# Shaping a minibinder against serine acetyltransferase

The starting design is an 80-residue minibinder that meets its target, serine acetyltransferase, mainly through its first helix, the following loop and its third helix.

Target sequence: MIIPYNQHHPFVRDSVFVAPGAYLIGDVTIGEESTIWFNTVLRGDEDAITIGEKCSIQDNSTIHLFKNCPVVVEDEVTVGHNVILHGCKIGKRSIIGMGSTILDHVEIGEECIIGANTLIPQGKKIPSRSLVVGSPGKIVREITAKDLELIQLSIDTYVQKGKDFKQILKK

Starting binder: GLTREEKKEDAQIMLEILKYDFGDVFDEETLEILLERAEDVVAIFEDDEDEEEGEEALRRFDELLEERIERERRRKRRRR

Structure prediction before any mutation:
Amino acid sequence: MIIPYNQHHPFVRDSVFVAPGAYLIGDVTIGEESTIWFNTVLRGDEDAITIGEKCSIQDNSTIHLFKNCPVVVEDEVTVGHNVILHGCKIGKRSIIGMGSTILDHVEIGEECIIGANTLIPQGKKIPSRSLVVGSPGKIVREITAKDLELIQLSIDTYVQKGKDFKQILKK
Amino acid sequence: GLTREEKKEDAQIMLEILKYDFGDVFDEETLEILLERAEDVVAIFEDDEDEEEGEEALRRFDELLEERIERERRRKRRRR
């Protein structure tokens, strides 16, 4: 469901898949071939939410923010199921594992893996190519070439799933 | 190098990430094989007596994972 708020209209490119039960509210921009999955809420009512190209924001995730603390999800980011992104920036080609919580002023670098159920406390800066797990999150190693291949497969998988579900749900 | 306990923890983290963050990437049969091999690596590091056995198990797992990643990449390219 797409809901304008304070004269801000969510801007969703034609190639984007938005699943039933998803809510896009206010100042939201979503790039080409991105997918927003079931029951996910993007509420850009206090500042902007920007989603890049070929991102997946998976089922039951919540993106919100405070004024002066926008959310930026760069290109080719995978956001797993039941993730909370609140006032943070996620670098391109990173993965936010299911159940994770990323808080205000956090910056996740490029090509990172945030493992399932990880908490990144406000203000943390995670360098590019970090594997982070735990609550609170700790860097446990650098990202390898094999990890980058897995990240790419996740990106391609969800772009294709968006196309498949668009077709299925047109019936 | 990493201690044996750290290697065990790293293997467990990879098992969880493979299952929960990349579980949709592979078909069910491939994922099952990968998870079984990752569980073997964890078990070897838990049991412990021979660091070389653990390192070899990890190398074999890495080779298998690389092979299955490449197969998926080829499969997805053919669909385009």
């Amino acid at each position: 469901m797409i809901i304008p708020y304070n004269q801000h209209h969510p801007f969703v490119r034609d190639s984007v898949f938005v699943a039933p039960g998803a809510y896009l509210i206010g100042d939201v921009t979503i790039g080409e071939e991105s997918t927003i999955w079931f029951n996910t809420v993007l509420r850009g009512d206090e500042d902007a939410i920007t989603i890049g190209e070929k991102c997946s924001i998976q089922d039951n995730s919540t993106i919100h923010l405070f004024k002066n603390c926008p959310v930026v999800v760069e290109d080719e980011v995978t956001v797993g199921h039941n993730v909370i992104l609140h006032g943070c920036k996620i670098g391109k080609r990173s993965i936010i594992g299911m159940g994770s919580t990323i808080l205000d002023h956090v910056e996740i670098g490029e090509e990172c893996i945030i493992g399932a159920n990880t908490l990144i406390p406000q203000g943390k800066k995670i360098p590019s190519r970090s594997l982070v797990v735990g609550s609170p999150g700790k860097i446990v190693r650098e990202i390898t070439a094999k990890d980058l291949e897995l990240i790419q497969l996740s990106i391609d998988t969800y772009v294709q799933k968006g196309k498949d579900f668009k077709q299925i749900l047109k019936k | 190098g990493l201690t044996r306990e750290e290697k065990k923890e790293d293997a467990q983290i990879m098992l969880e990430i493979l299952k929960y963050d990349f579980g949709d990437v592979f078909d069910e049969e491939t994922l099952e094989i990968l998870l079984e091999r990752a569980e073997d690596v964890v078990a070897i590091f838990e049991d412990d007596e021979d660091e070389e056995e653990g390192e070899e198990a990890l190398r074999r797992f890495d080779e298998l994972l690389e092979e299955r990643i490449e197969r998926e990449r080829r499969r997805k390219r053919r669909r385009r």

On the binder's first helix, I13 and I17 cover a hydrophobic patch of target L131, V133 and V140, while Y20 and D21 meet target M98. From the loop, F22 reaches target strand residues I95 and I113 as well as a neighbouring helix. Binder V25, F26 and the third helix lie along that target helix, around its L150 and L153.

All structures here are computed rather than measured, as is every verdict on whether a change strengthens, weakens or maintains binding. Each design is made from, and compared with, the best one so far, called the reference. Changes always refer to the binder.

## K76L

Q: What happens when K76L puts leucine in place of a lysine on the third helix?

A: The change is predicted to be helpful, and this design becomes the reference. Lysine lay against target L153 and hydrogen-bonded to T157; leucine rests on target D156 and T157. Binder R79 also gains contact with target Q160, while I13 leaves target V133. A compact nonpolar side chain may fit here well enough to outweigh the lost hydrogen bond.

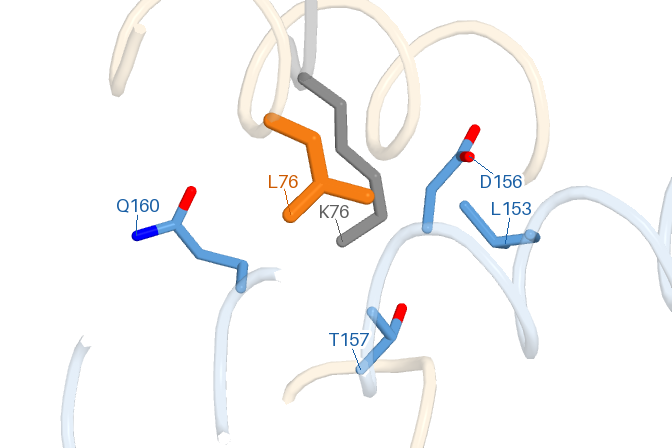
K76L with target L153, D156, T157 and Q160, showing the old side chain in gray, the new in orange and target residues in blue. Here and below, any dashes link polar atoms that lie close in one sampled model; the text follows the consensus of the predictions, so the two can differ.

## I13V, L76M and R79K

Q: How do the conservative changes I13V, L76M and R79K fare?

A: Together they are predicted to be harmful, so the reference stays. Binder position 13 shifts from target V140 to L131 and V133. Methionine keeps target D156 but loses T157, and lysine retains neither arginine's contact with target Q160 nor its salt bridge to D164. A looser end of the third helix is a plausible cause.

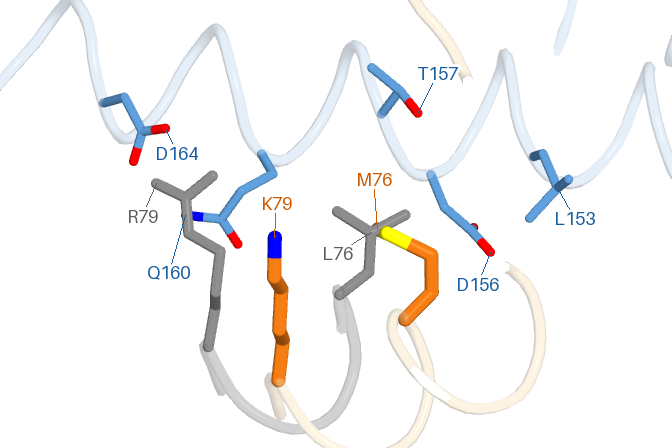
L76M and R79K beside target L153, D156, T157, Q160 and D164.

## D24Y, R73E and R80H

Q: What follows from combining D24Y, R73E and R80H?

A: The predicted effect is harmful, and none is kept. Tyrosine trades aspartate's hydrogen bond to target Y158 for one to S154. Glutamate at 73 brings negative charge close to target E149, while histidine at 80, like the arginine before it, only grazes the target. Charge repulsion or tyrosine's bulk could be responsible.

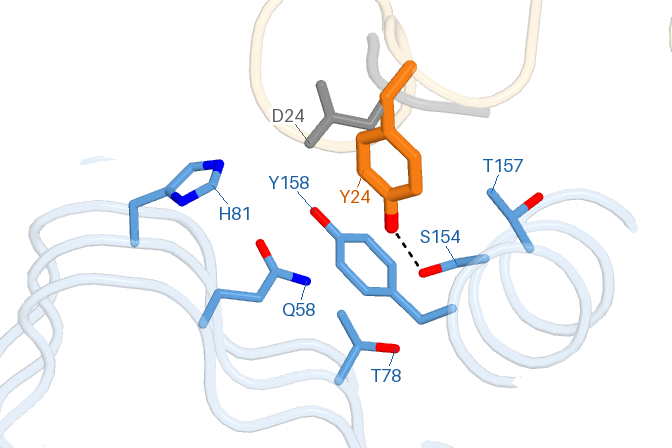
D24Y among target Q58, T78, H81, S154, T157 and Y158.

## R4L, A43E and D62E

Q: Where do R4L, A43E and D62E take the design?

A: They are predicted to be harmless, with no clear gain, and the reference stands. Binder positions 4 and 43 have no lasting target contact. Glutamate at 62 gives up aspartate's salt bridge and backbone hydrogen bond with target K146, while binder L65 gains contact with target L150. Those polar links seem either dispensable or compensated.

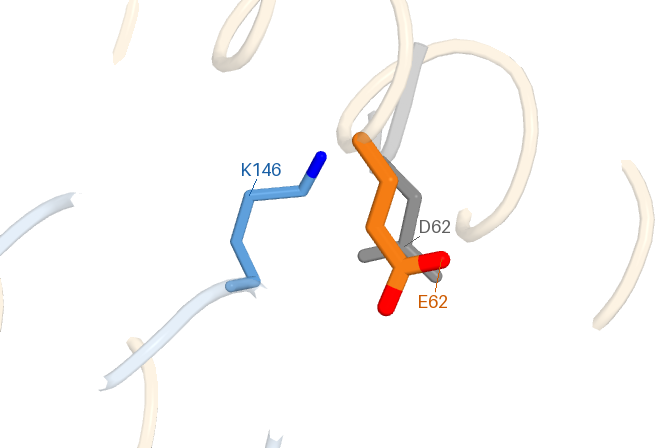
D62E next to target K146.

## E53V

Q: What does E53V do on the third helix?

A: The prediction is that it is harmless, leaving things about level, and it is not adopted. Neither glutamate nor valine steadily touches the target, which probably explains the indifference.

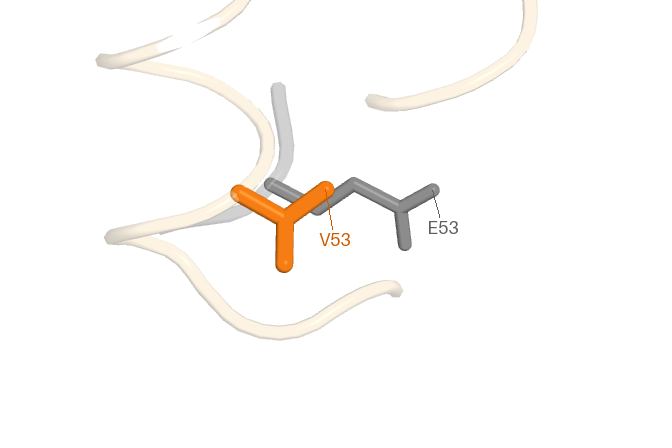
E53V, with no target residue near enough to draw.

## Y20H, D48T and R73M

Q: How does the binder respond to Y20H, D48T and R73M?

A: This set is predicted to be helpful, and all three enter the reference. Arginine at 73 only brushed target L153, whereas methionine lies across E149, Q152 and L153. Position 20 moves from target M98 to A116, and position 48 stays out of contact. Binder D21 gains a hydrogen bond to the target's M98 backbone and a contact with G115, and I13 reaches target L131. Methionine's flexible nonpolar chain plausibly suits the helix surface, but its share of the gain is not isolated.

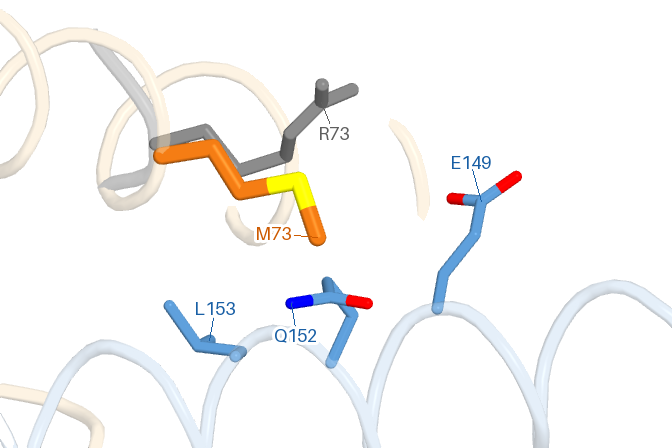
R73M alongside target E149, Q152 and L153.

## D10N, L18F and F26V

Q: What should we expect from D10N, L18F and F26V?

A: They are predicted to be very harmful and are discarded. Binder F26 covered target L150 and L153, but valine scarcely reaches L153. Position 18 still meets target L150, position 10 remains marginal, and binder F22 loses target S154 amid other shifts. Uncovering the two leucines is a likely cost, though the other changes may contribute.

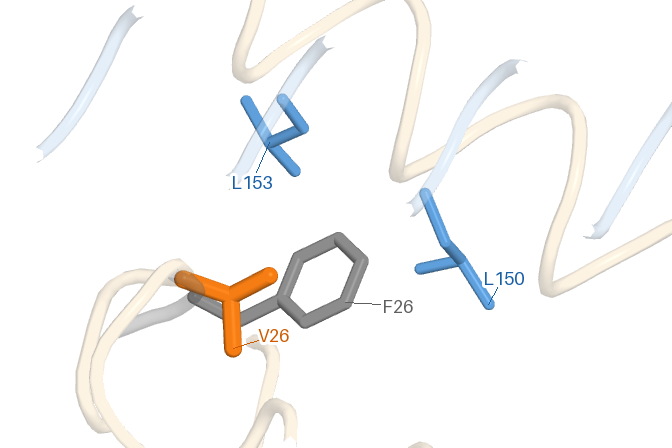
F26V with target L150 and L153.

## L65G

Q: What if L65G removes a side chain from the third helix?

A: A strongly harmful effect is predicted, so leucine stays. It rested against target K146, and glycine makes no stable contact. Other contacts rearrange, with binder F22 losing target I113. Leucine can lie along the hydrocarbon part of a lysine and may thereby help seat the binder; glycine also tends to destabilize helices.

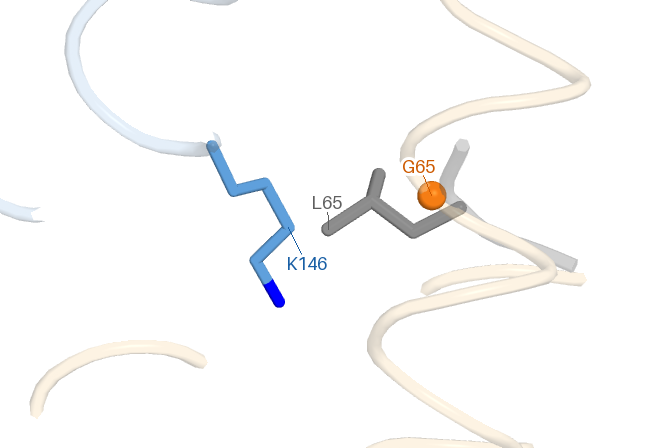
L65G near target K146.

## L2M, A11M and E70Q

Q: What comes of L2M, A11M and E70Q?

A: The trio is predicted to be helpful and is carried forward. Glutamate at 70 had no steady partner, whereas glutamine hydrogen-bonds to target E149. Binder I69 also gains target K146. Exchanging a negative charge for a hydrogen-bond donor makes sense beside an acidic residue. Positions 2 and 11 have no lasting target contact before or after, although indirect effects remain possible.

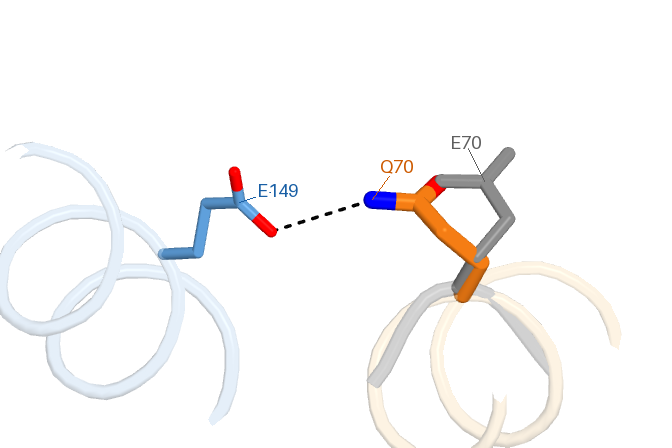
E70Q and target E149.

## V25L, L65V and E72D

Q: How do V25L, L65V and E72D, each differing by one carbon, play out?

A: In combination they are predicted to be harmful, and the reference is retained. Each keeps its target partners: L153, S154 and T157 for position 25, K146 for 65, and L153 for 72. The direct contacts therefore do not explain the result. Elsewhere, binder I13, L18 and F22 lose target L131, L150 and S154 respectively, suggesting a shifted fit.

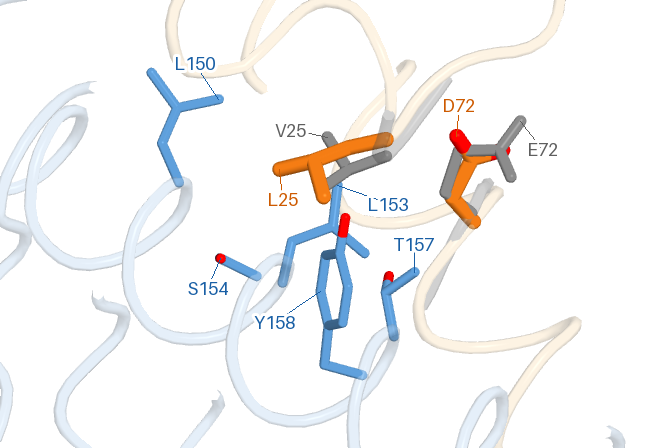
V25L and E72D with target L150, L153, S154, T157 and Y158.

## H20Y, D24S and R79L

Q: What is the effect of H20Y, D24S and R79L?

A: They are predicted to be harmless but offer no advance, so they are left behind. Serine preserves aspartate's hydrogen bond and packing with target Y158. Tyrosine keeps target M98 but not A116, and leucine keeps target Q160 without the D164 salt bridge. Binder Q70 also loses its bond to target E149. Neither lost polar link appears essential here.

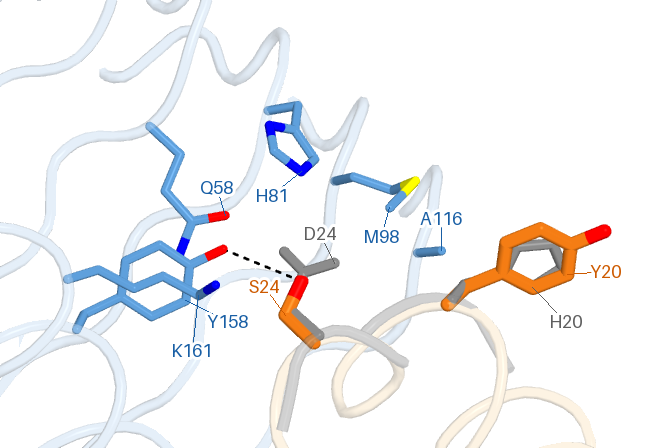
D24S and H20Y amid target Q58, H81, M98, A116, Y158 and K161.

## D24R

Q: What happens when D24R reverses a charge in the loop?

A: The reversal is predicted to be harmful, and aspartate remains. Arginine loses the hydrogen bond to target Y158 and merely skims T157, Y158 and K161. Since serine was tolerated and the tyrosine design was not, each with other changes, this position seems to prefer a small partner for target Y158. Positive charge near target K161 may add to the cost.

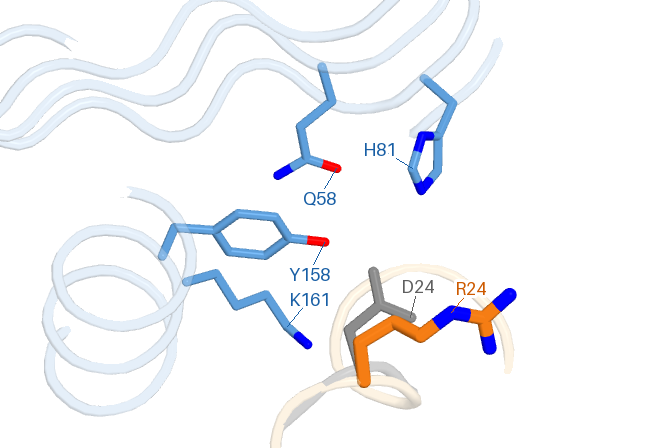
D24R with target Q58, H81, Y158 and K161.

## L65E

Q: How does the design take L65E?

A: This change is predicted to be severely harmful and is dropped. Leucine's contact with target K146 disappears, and glutamate forms no steady salt bridge in its place. Binder I13, L18 and H20 also lose target L131, L150 and A116 respectively. Because glutamate suits helices far better than glycine, lost nonpolar packing is the simpler explanation for both results.

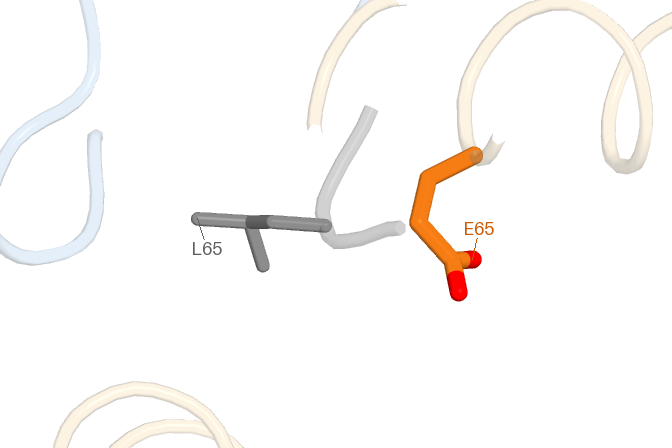
L65E, with the old binder laid onto the new pose and no target residue close enough to draw.

## D21Y, L76I and R79S

Q: What do D21Y, L76I and R79S bring?

A: Their predicted effect is harmful, leaving the reference in place. Aspartate hydrogen-bonded to the target backbone at M98 and A116; tyrosine does so at I114, G115 and A116. Its neighbour, binder F22, loses target I95 and I113. Isoleucine at 76 loses target Q160, and serine at 79 bonds to Q160 but forfeits the D164 salt bridge. Tyrosine's new contacts may come at the price of displacing F22.

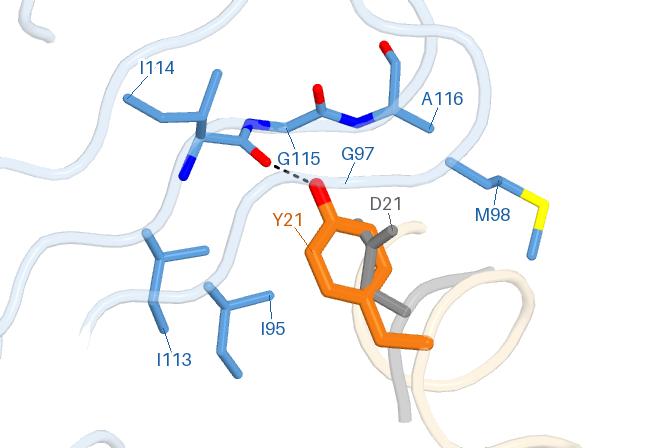
D21Y among target I95, G97, M98, I113, I114, G115 and A116.

## F22Q

Q: What if F22Q exchanges a ring in the loop for an amide?

A: It is predicted to be harmful, so phenylalanine is kept. The ring spanned target I95, I113, L150 and S154, and glutamine holds only L150. A polar amide is presumably a poor match for this largely hydrophobic site between strands and helix.

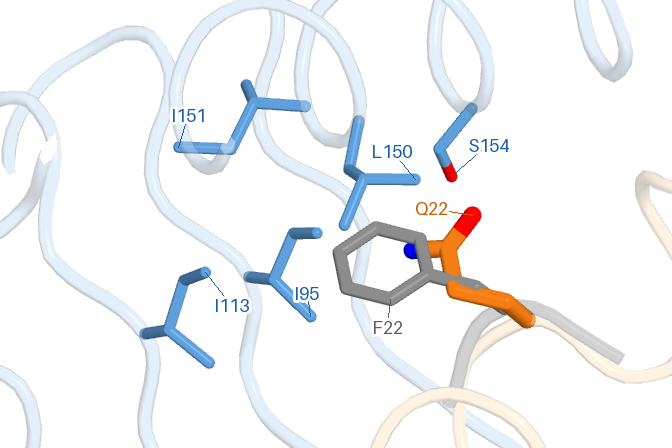
F22Q with target I95, I113, L150, I151 and S154.

## R4L, R68K and R80Q

Q: What results when R4L, R68K and R80Q replace three arginines?

A: The design comes out about even, so the changes are predicted to be harmless; they are not retained. Binder positions 4 and 68 make no steady target contact. Glutamine at 80 loses the salt bridge to target D156, and binder Q70 its bond to target E149. Such links may add little because water competes for them.

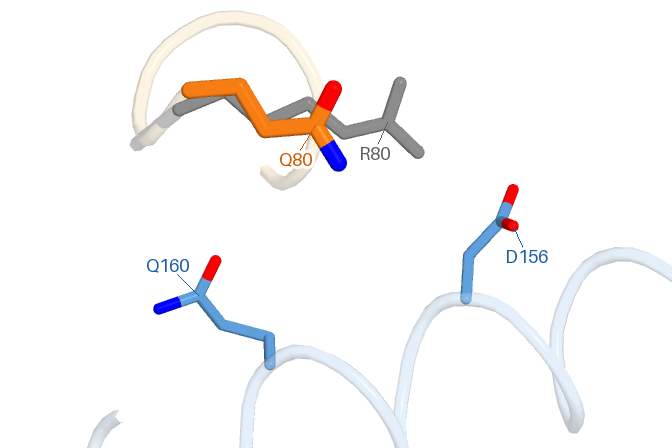
R80Q near target D156 and Q160.

## D10S, M14V and L76V

Q: How do D10S, M14V and L76V turn out?

A: They are predicted to be highly harmful and are set aside. Serine loses aspartate's salt bridge with target R141, and position 14 loses light touches on target D147 and L150. Valine at 76 keeps target D156 but no longer reaches T157 or Q160. Shortening side chains on both helices may loosen both ends of the interface, though no single change can be blamed.

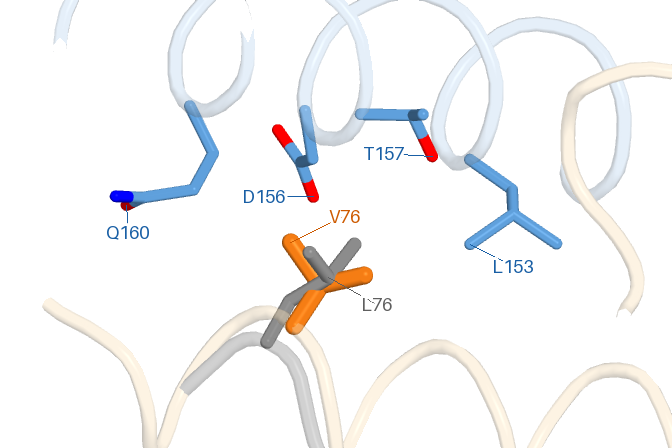
L76V beside target L153, D156, T157 and Q160.

## What this target wants from a binder

The best design overall carries K76L, Y20H, D48T, R73M, L2M, A11M and E70Q. It is predicted to bind far better than the start, with a confidently modelled interface.

Final binder: GMTREEKKEDMQIMLEILKHDFGDVFDEETLEILLERAEDVVAIFEDTEDEEEGEEALRRFDELLEERIQREMRRLRRRR

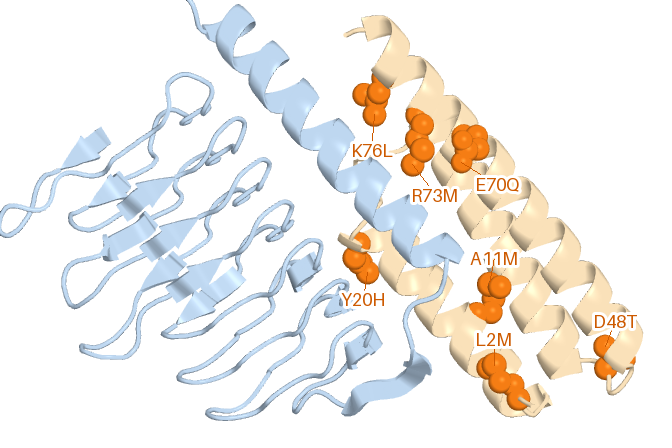
The whole final complex, with the target pale blue, the binder pale orange and side chains that differ from the start as orange spheres.

The predictions favor nonpolar packing along the target helix and into the adjoining strands. Single changes give the clearest evidence: phenylalanine at binder position 22 for target I95, I113 and L150, leucine at 65 against target K146, and leucine at 76 against target D156 and T157. Position 24 appears to want a small hydrogen-bonding partner for target Y158.

With less certainty, grouped changes favor binder F26 over target L150 and L153, M73 on the target helix, and neutral Q70 beside target E149. They also support keeping binder D21 against the target backbone and D10 near target R141. The salt bridges from binder positions 62, 79 and 80 look negotiable.

The predictions argue against glycine or glutamate at binder position 65, a polar amide at 22 and arginine at 24. More tentatively, they discourage shrinking 26 or 76, placing an acid at 73, or adding bulk at 21 that could unseat F22.